The target is a Nudix hydrolase domain-containing protein from Rhodospirillaceae, and the sequence shown may be a single domain of it. Nudix hydrolases typically cleave nucleoside diphosphates linked to other groups.

Target sequence: MFEKNKALLQVAAIPFKYENDCLKILLLTTRKKRKWIVPKGWPVDGLSFNESAKKEAMEEAGVSGSISKAPIGDFIHNKTISRGQKTPCKVITYSLLVTDQLLDWDERKERSRRWCSISEAAERVSNQGLSKMLRIISDDPSILSRLTEK

The binder is a 77-residue minibinder whose three helices all contribute to the interface.

Starting binder sequence: RTFWERINEEAERYLEAGKKLFLYPERQAENQSELMAMLRKLARKAGESEDEVNIAFSLVAYEGLLAAEEELAAANQ

In silico complex, binder last:
């Protein structure tokens, strides 16, 4: 039985790169409350979930590259949908190996972006589930690249 | 009949559509488009907005994920 008060599903990308042999993860701020998150959004009609997450990363953070074929994890975000009602949303998360970064992108004036070490990223994000995922990745960084290869 | 009542009258059909998204990831884009088309057809009959279609898709996909996970767990026994 499908009901409006049940859980929702979104997709996210964790953008990463190697800079001088150092692994960095990209965070961005939310528009209103300026809280640190990763690119995320609804699945896009006609795109697979990983490609939807890649599209969000370009639109929100101005980065592109190679998205993982399978999820690297998920986290729960309580989303406000109508009249202040909050509904749990499962965010299926992919890794994005960044190969290109734009200086000017769609949401540049609405959001800040920041390249962080994994441990710094885990401290900065406000979502506890996302923080926990980032700490797991910090302990085993190969999670980020394991599924982006052929 | 409401949009949600129409969906639930064919609940098994929608659950299978949601489950396909996760059982056959290589066809996820095609299966997502098919599910969206099914939901839009009902939304047009019920006079519902695209916002409501997106919420319905997300709910069907979430339930499909749970069903797919249960099916895959059973296959590993």
């Amino acid at each position: 039985m499908f009901e409006k008060n049940k859980a929702l599903l979104q997709v996210a990308a964790i953008p990463f790169k190697y800079e001088n042999d150092c692994l960095k993860i990209l965070l961005l701020t939310t528009r209103k409350k300026r809280k640190w998150i990763v690119p995320k959004g609804w699945p896009v009609d006609g795109l697979s979930f990983n490609e939807s997450a890649k599209k969000e990363a370009m639109e929100e953070a101005g980065v592109s590259g190679s998205i993982s074929k399978a999820p690297i994890g998920d986290f729960i975000h309580n989303k406000t949908i109508s009249r202040g009602q909050k509904t749990p949303c499962k965010v299926i998360t992919y890794s994005l190996l960044v190969t290109d970064q734009l200086l000017d992108w769609d949401e540049r004036k609405e959001r800040s972006r920041r390249w962080c070490s994994i441990s710094e990223a885990a401290e900065r994000v406000s979502n506890q589930g996302l923080s926990k995922m980032l700490r797991i990745i910090s302990d085993d960084p190969s999670i980020l690249s394991r599924l982006t290869e052929k | 009949r409401t949009f949600w009542e129409r969906i639930n009258e064919e609940a098994e059909r929608y659950l299978e559509a949601g489950k396909k998204l996760f059982l056959y990831p290589e066809r996820q884009a095609e299966n997502q488009s098919e599910l969206m088309a099914m939901l839009r057809k009902l939304a047009r009959k019920a006079g519902e907005s695209e916002d409501e279609v997106n919420i319905a898709f997300s709910l069907v996909a979430y339930e499909g994920l749970l069903a797919a996970e249960e099916e895959l767990a059973a296959a590993n026994q």

The structures and binding outcomes here are all computed, not measured.

The site on the target combines several surfaces. An N-terminal stretch, M1 to K4, offers the exposed ring of F2 and the positive charge of K4. Strand residues L8 and L9 lie near K90 and I92. A loop from W42 to S48 carries the acidic D45, and the helix residue F49 follows it. In the starting model, binder helix 1 lies mostly along target F2, helix 2 along the D45 loop, and helix 3 along the strands, W42 and K4.

Does the L21Y + Y62W mutant show enhanced affinity over the incumbent, here the starting design?

Prediction: No, it is far weaker, and the incumbent stays. Binder L21, on helix 1, makes only slight contact with target F49; Y21 packs against F49 and hydrogen-bonds to its backbone. On helix 3, Y62 and W62 both rest against target A7 and K90. Elsewhere, binder Q28 loses its packing on F49. The added contacts don't explain so large a drop, and the pair leaves the two substitutions unseparated.

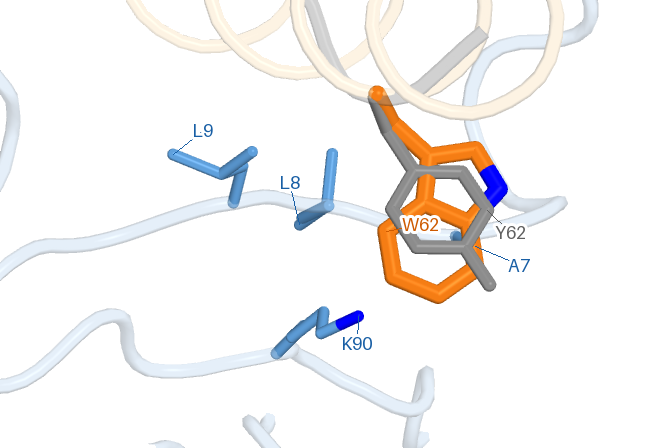
Close-up of Y62W, with the old side chain in gray, the new one in orange and target residues A7, L8, L9 and K90 in blue. Each close-up shows one of several predicted models, with close polar atoms joined by dashes; the text goes by what most predictions agree on, which may be fewer bonds.

Would the A29M + E52N mutant bind the target weaker than the incumbent, or stronger?

Prediction: Far weaker, most likely, so the incumbent stays. On helix 2, A29 sits against target L47, while M29 shifts to S48. On helix 3, E52 forms a salt bridge with target K4, and N52 makes only slight contact there. Binder W4 also loses its packing on F2. A plausible reason is the lost charge pairing, since asparagine is neutral, but the larger side chain at 29 could share the blame.

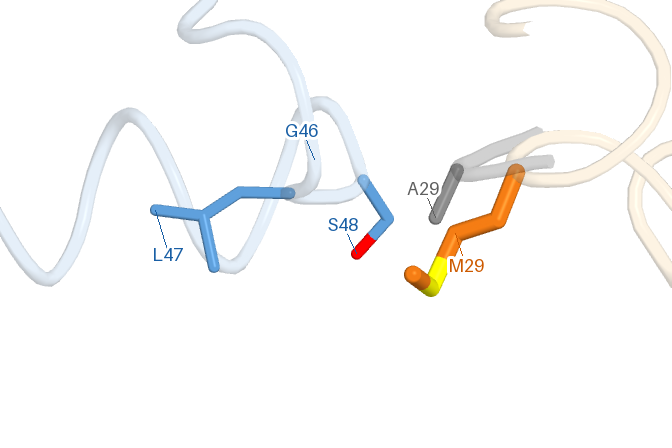
Close-up of A29M, showing target residues G46, L47 and S48.

Does F22W represent an improvement in binding to the target?

Prediction: No; binding is about the same, and the incumbent stays. Position 22 is near the end of helix 1, where F22 packs against target F49. W22 keeps that contact and adds L9 and I92, while binder L59 loses its contacts with K4 and K6. Both side chains are large and aromatic, which may be why the exchange changes so little.

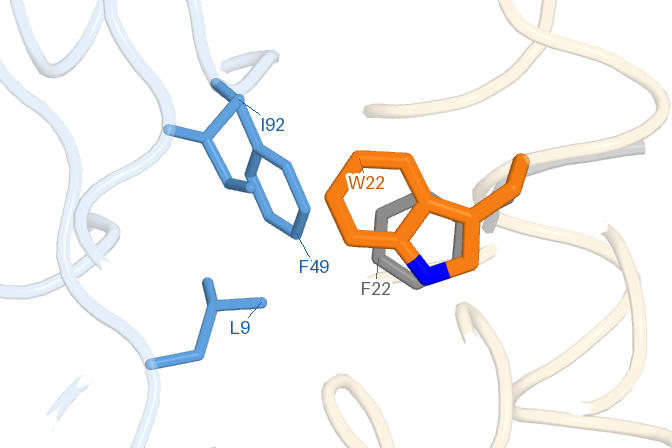
Close-up of F22W, showing target residues L9, F49 and I92.

Is the S58G mutant predicted to be the better binder here?

Prediction: Yes, better, and it becomes the incumbent. On helix 3, the S58 side chain touches target L8 and W42 and hydrogen-bonds to the backbone of L9. G58 has no side chain to do this, but its own backbone hydrogen-bonds with that of L9. Nearby, binder N54 and I55 now pack against W42, and A11 reaches F2. The likely reason is size: glycine leaves more room where helix 3 meets the target.

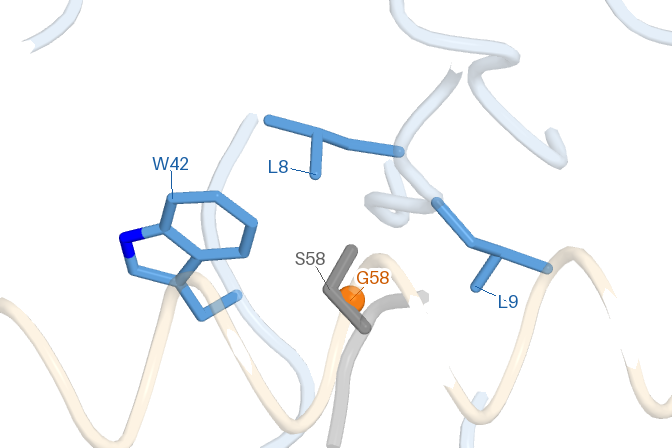
Close-up of S58G, showing target residues L8, L9 and W42.

Is binding gained or reduced with I7F?

Prediction: Reduced, and by a large margin; the incumbent stays. I7, on helix 1, packs against target F2. The model of the F7 mutant is too uncertain for its contacts to be read, so they can't explain the result. One possibility is that the bulkier phenylalanine doesn't fit the space isoleucine fills.

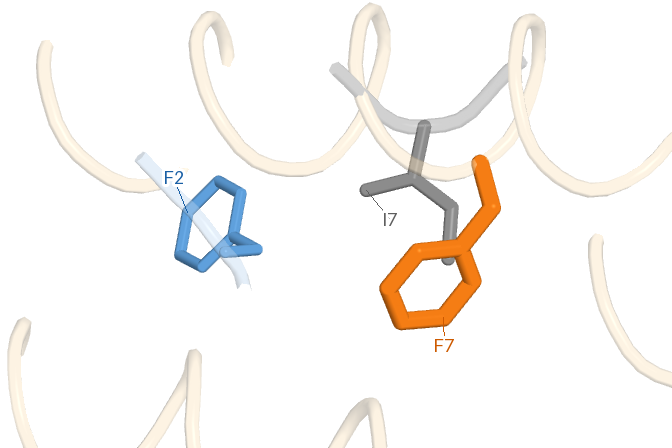
Close-up of I7F, with the mutant laid onto the earlier design's pose and target residue F2 drawn.

Does the M36F + L59R mutant show enhanced affinity over the incumbent?

Prediction: Yes, enhanced, and both substitutions are carried forward. On helix 2, M36 and F36 alike pack against target D45. The larger change is on helix 3, where L59 lies against target F2, E3, K4 and L8. R59 still packs on F2 and L8, adds K6, and hydrogen-bonds to the backbones of M1, E3 and A7. Arginine's polar end probably suits these exposed backbone groups better than leucine, though the two substitutions are not tested apart.

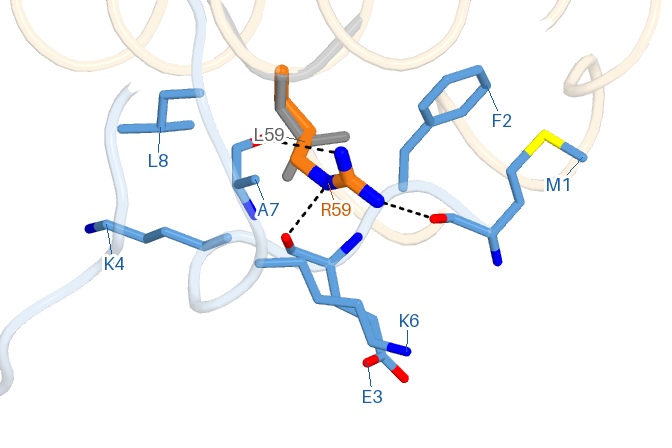
Close-up of L59R, showing target residues M1, F2, E3, K4, K6, A7 and L8.

Would Y62L make the incumbent a weaker binder, or a stronger one?

Prediction: Probably neither; the two are roughly equal, and the incumbent stays. On helix 3, Y62 packs against target A7, L8 and K90, and L62 touches the same three. Around it, binder F36 gains P43 while E52 and I55 lose K4. The contact here seems not to depend on an aromatic ring.

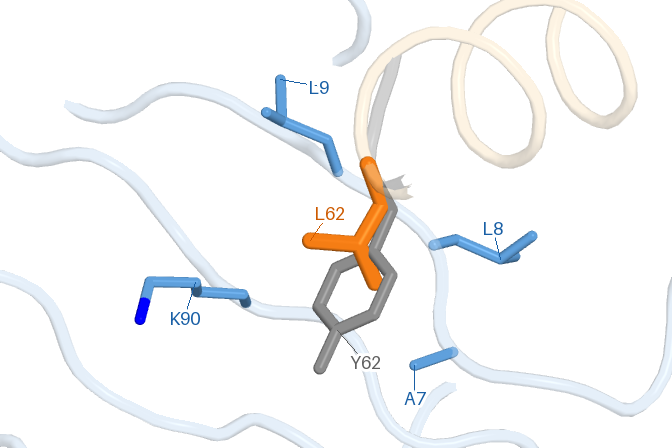
Close-up of Y62L, showing target residues A7, L8, L9 and K90.

Does the S33R + V60I mutant represent an improvement in binding?

Prediction: No; binding is neither clearly better nor worse, and the incumbent stays. On helix 2, S33 hydrogen-bonds to target D45 and to the backbone of G46. R33 loses both bonds and makes only slight contact, despite a charge opposite to that of D45. On helix 3, V60 and I60 both pack against F2, as expected of two similar greasy side chains. The contacts don't show what makes up for the lost hydrogen bonds.

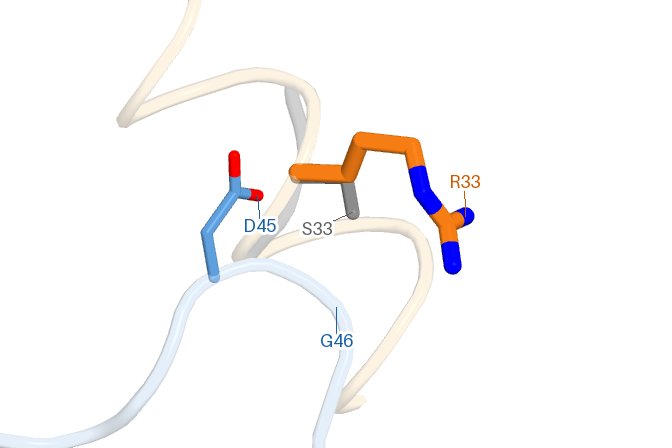
Close-up of S33R, showing target residues D45 and G46.

Is the A61F mutant predicted to be the better binder?

Prediction: No, far worse, and the incumbent stays. A61, on helix 3, rests against target L9. F61 reaches L9, P43 and F49, yet other contacts disappear: binder N8 and R59 each lose a hydrogen bond to the backbone of M1, and F22 no longer touches L9. The likely cause is bulk, with a large ring forced in where a small side chain fits.

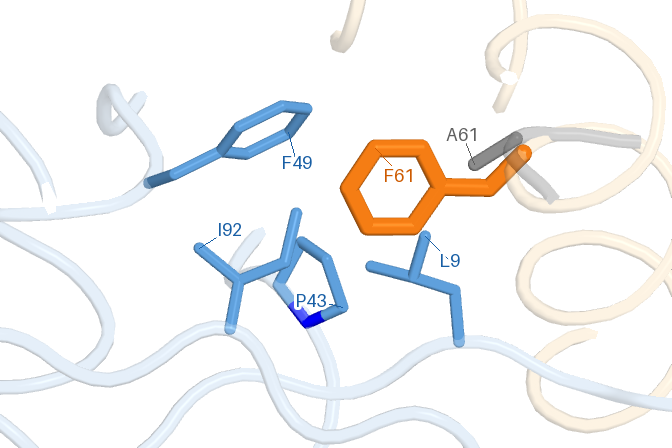
Close-up of A61F, showing target residues L9, P43, F49 and I92.

Is binding gained or reduced with N8G?

Prediction: Neither; it is about unchanged, and the incumbent stays. On helix 1, the N8 side chain hydrogen-bonds to the backbones of target M1 and F2 and packs against F2. G8 has no side chain and keeps no steady contact. Binder L15 gains F2, and F36 gains P43 and V44, which may offset the loss.

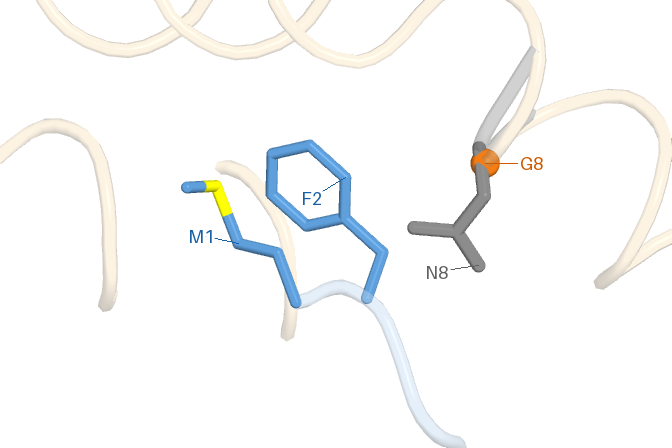
Close-up of N8G, showing target residues M1 and F2.

Does the Q28V + R59H mutant show enhanced affinity over the incumbent?

Prediction: No, it is greatly diminished, and the incumbent stays. On helix 2, Q28 packs against target S48 and F49 and hydrogen-bonds to the backbone of F49. On helix 3, R59 bonds to the backbones of M1, E3 and A7. The mutant's model is too uncertain to show what replaces these contacts. Valine's side chain cannot hydrogen-bond, and histidine is shorter than arginine, so either substitution, or both, could be responsible.

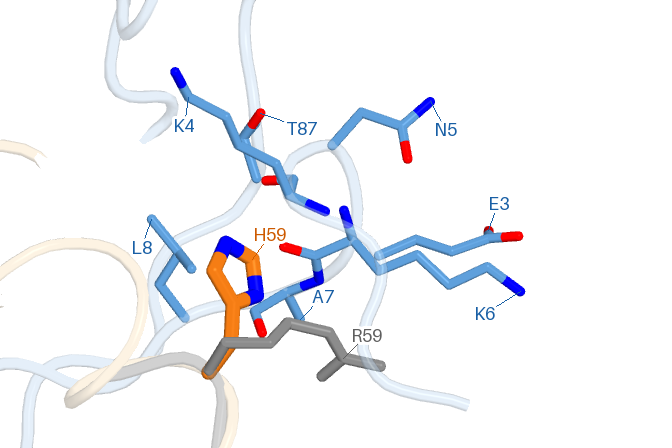
Close-up of R59H, with the mutant laid onto the earlier design's pose and target residues E3, K4, N5, K6, A7, L8 and T87 drawn.

Would the Q32T mutant bind weaker than the incumbent, or stronger?

Prediction: Stronger, most likely, and it becomes the incumbent. This is surprising on contacts alone. On helix 2, Q32 hydrogen-bonds to the backbones of target V44 and L47 and packs against F49, whereas T32 makes only slight contact with the loop. Binder S33 also loses its bond to the G46 backbone. In return, L21 packs on F49 and F36 on P43. The shorter threonine may let its neighbors settle closer, but the contacts don't settle the matter.

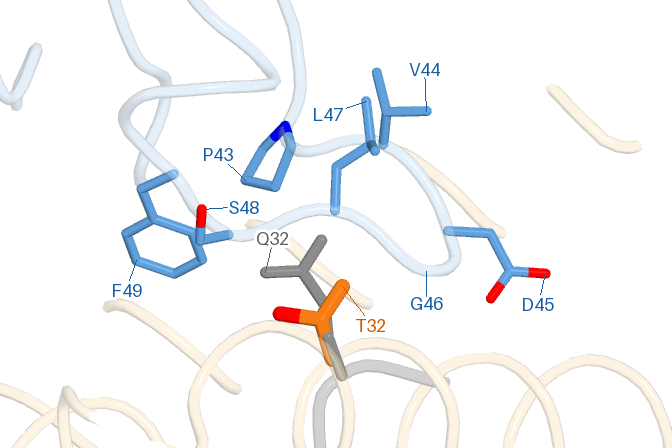
Close-up of Q32T, showing target residues P43, V44, D45, G46, L47, S48 and F49.

Does R40N represent an improvement in binding to the target?

Prediction: No; binding is about the same, and the incumbent stays. R40, on helix 2, packs against target D45 and forms a salt bridge with it. Neutral N40 cannot, and it makes only slight contact. S33 loses its hydrogen bond to D45 as well, while A29 gains S48. The salt bridge appears to add little to the predicted binding.

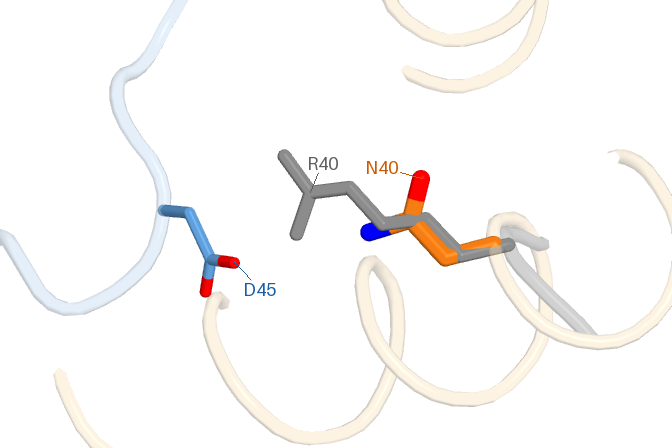
Close-up of R40N, showing target residue D45.

Is the A29Y mutant predicted to be the better binder here?

Prediction: No, it is comparable, and the incumbent stays. On helix 2, both A29 and Y29 pack against target L47, and binder T32 gains a hydrogen bond to the L47 backbone. A much larger side chain is evidently tolerated here, perhaps because this edge of the interface has room for it.

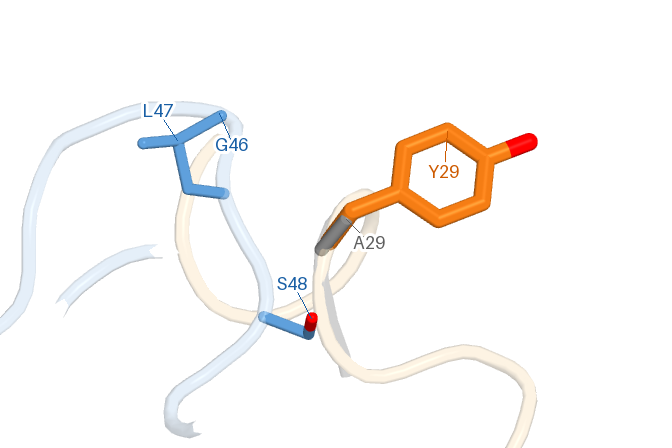
Close-up of A29Y, showing target residues G46, L47 and S48.

Is binding gained or reduced with F22L + E63R?

Prediction: Neither; it is about unchanged, and the incumbent stays. On helix 1, F22 packs against target L9 and F49, while the smaller L22 makes only slight contact with F49. On helix 3, E63 packs against F2; R63 does too, and it adds a hydrogen bond to the M1 backbone. A loss at one position may be balanced by a gain at the other, but the pair can't show that.

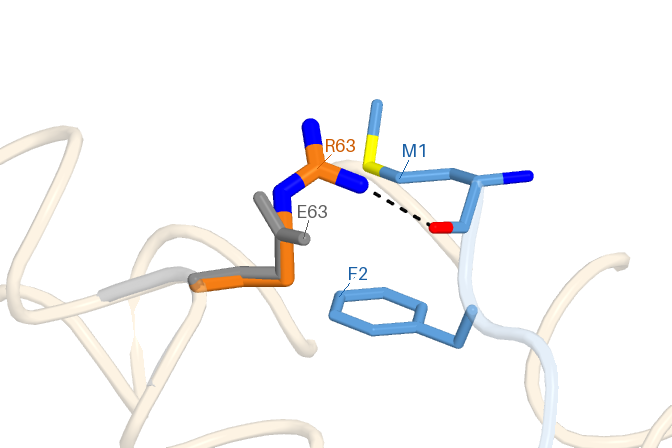
Close-up of E63R, showing target residues M1 and F2.

Does the Y62K mutant show enhanced affinity over the incumbent?

Prediction: No, it is comparable, and the incumbent stays. Like Y62, K62 packs against target A7, L8 and K90. Lysine and K90 are both positively charged, yet no clear penalty is predicted. The flexible lysine chain may supply enough nonpolar surface to stand in for the ring.

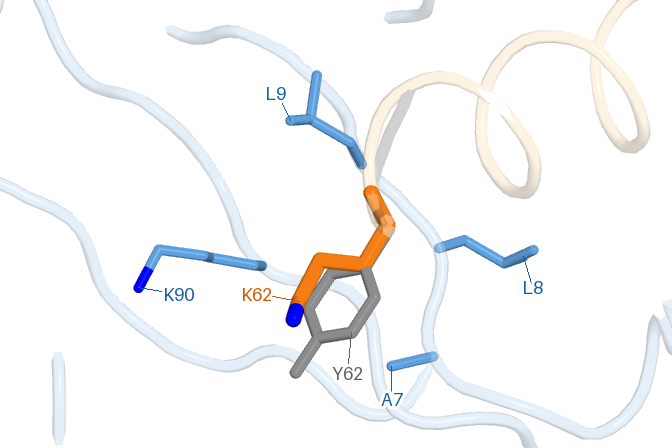
Close-up of Y62K, showing target residues A7, L8, L9 and K90.

Would N8D bind the target weaker than the incumbent, or stronger?

Prediction: Probably neither; the two are roughly equal, and the incumbent stays. On helix 1, N8 hydrogen-bonds to the backbone of target F2 and packs against that residue. D8 bonds to the backbones of both M1 and F2 and packs against M1 instead. Both side chains are short and polar, which may be why the exchange matters so little.

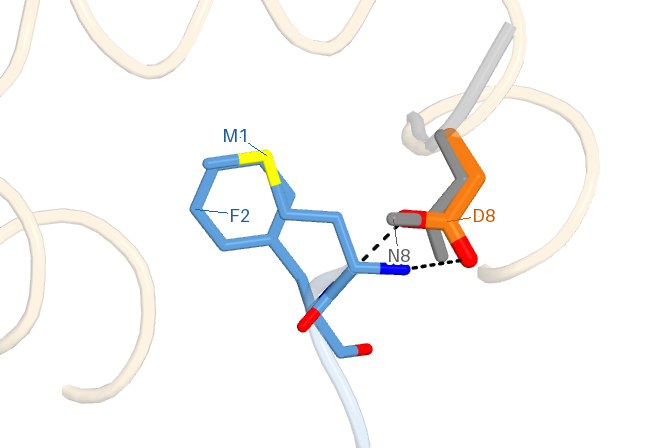
Close-up of N8D, showing target residues M1 and F2.

The overall best design is therefore the start plus S58G, M36F, L59R and Q32T, and it is predicted to bind far better than the start.

Final binder sequence: RTFWERINEEAERYLEAGKKLFLYPERQAENTSELFAMLRKLARKAGESEDEVNIAFGRVAYEGLLAAEEELAAANQ

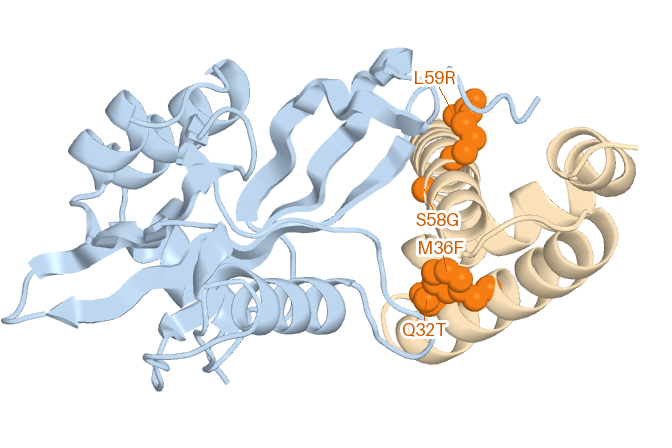
The whole final complex, with the target in pale blue, the binder in pale orange and the side chains that differ from the start as orange spheres.

What does this target want from a binder? The predictions favor a helix 1 that covers target F2 with nonpolar side chains. I7 is the sensitive position there, since phenylalanine is predicted to be far worse, while position 8 tolerates asparagine, glycine or aspartate.

On helix 3, they favor glycine at 58, beside L8, L9 and W42, and a small residue such as alanine at 61, where a large ring is best avoided. Arginine at 59 suits the exposed backbone of M1, E3 and A7, though it arrived with M36F, and its replacement by histidine was tested only alongside Q28V. Keeping E52 opposite K4 is sensible but less certain, because its loss was tested only together with A29M.

On helix 2, threonine at 32 and phenylalanine at 36 belong to the best design, with F36 lying against P43, V44 and D45. Keeping Q28, which bonds to the F49 backbone, is a cautious choice rather than a proven need.

Other positions are more forgiving. Position 62 accepts tyrosine, leucine or lysine, with tryptophan unresolved because it was paired with L21Y. Position 22 accepts phenylalanine or tryptophan, and the polar links to D45 from S33 and R40 look dispensable one at a time. The broader lesson is that adding contacts is not enough: the predictions reward side chains that fit their space, and sometimes smaller ones that touch less.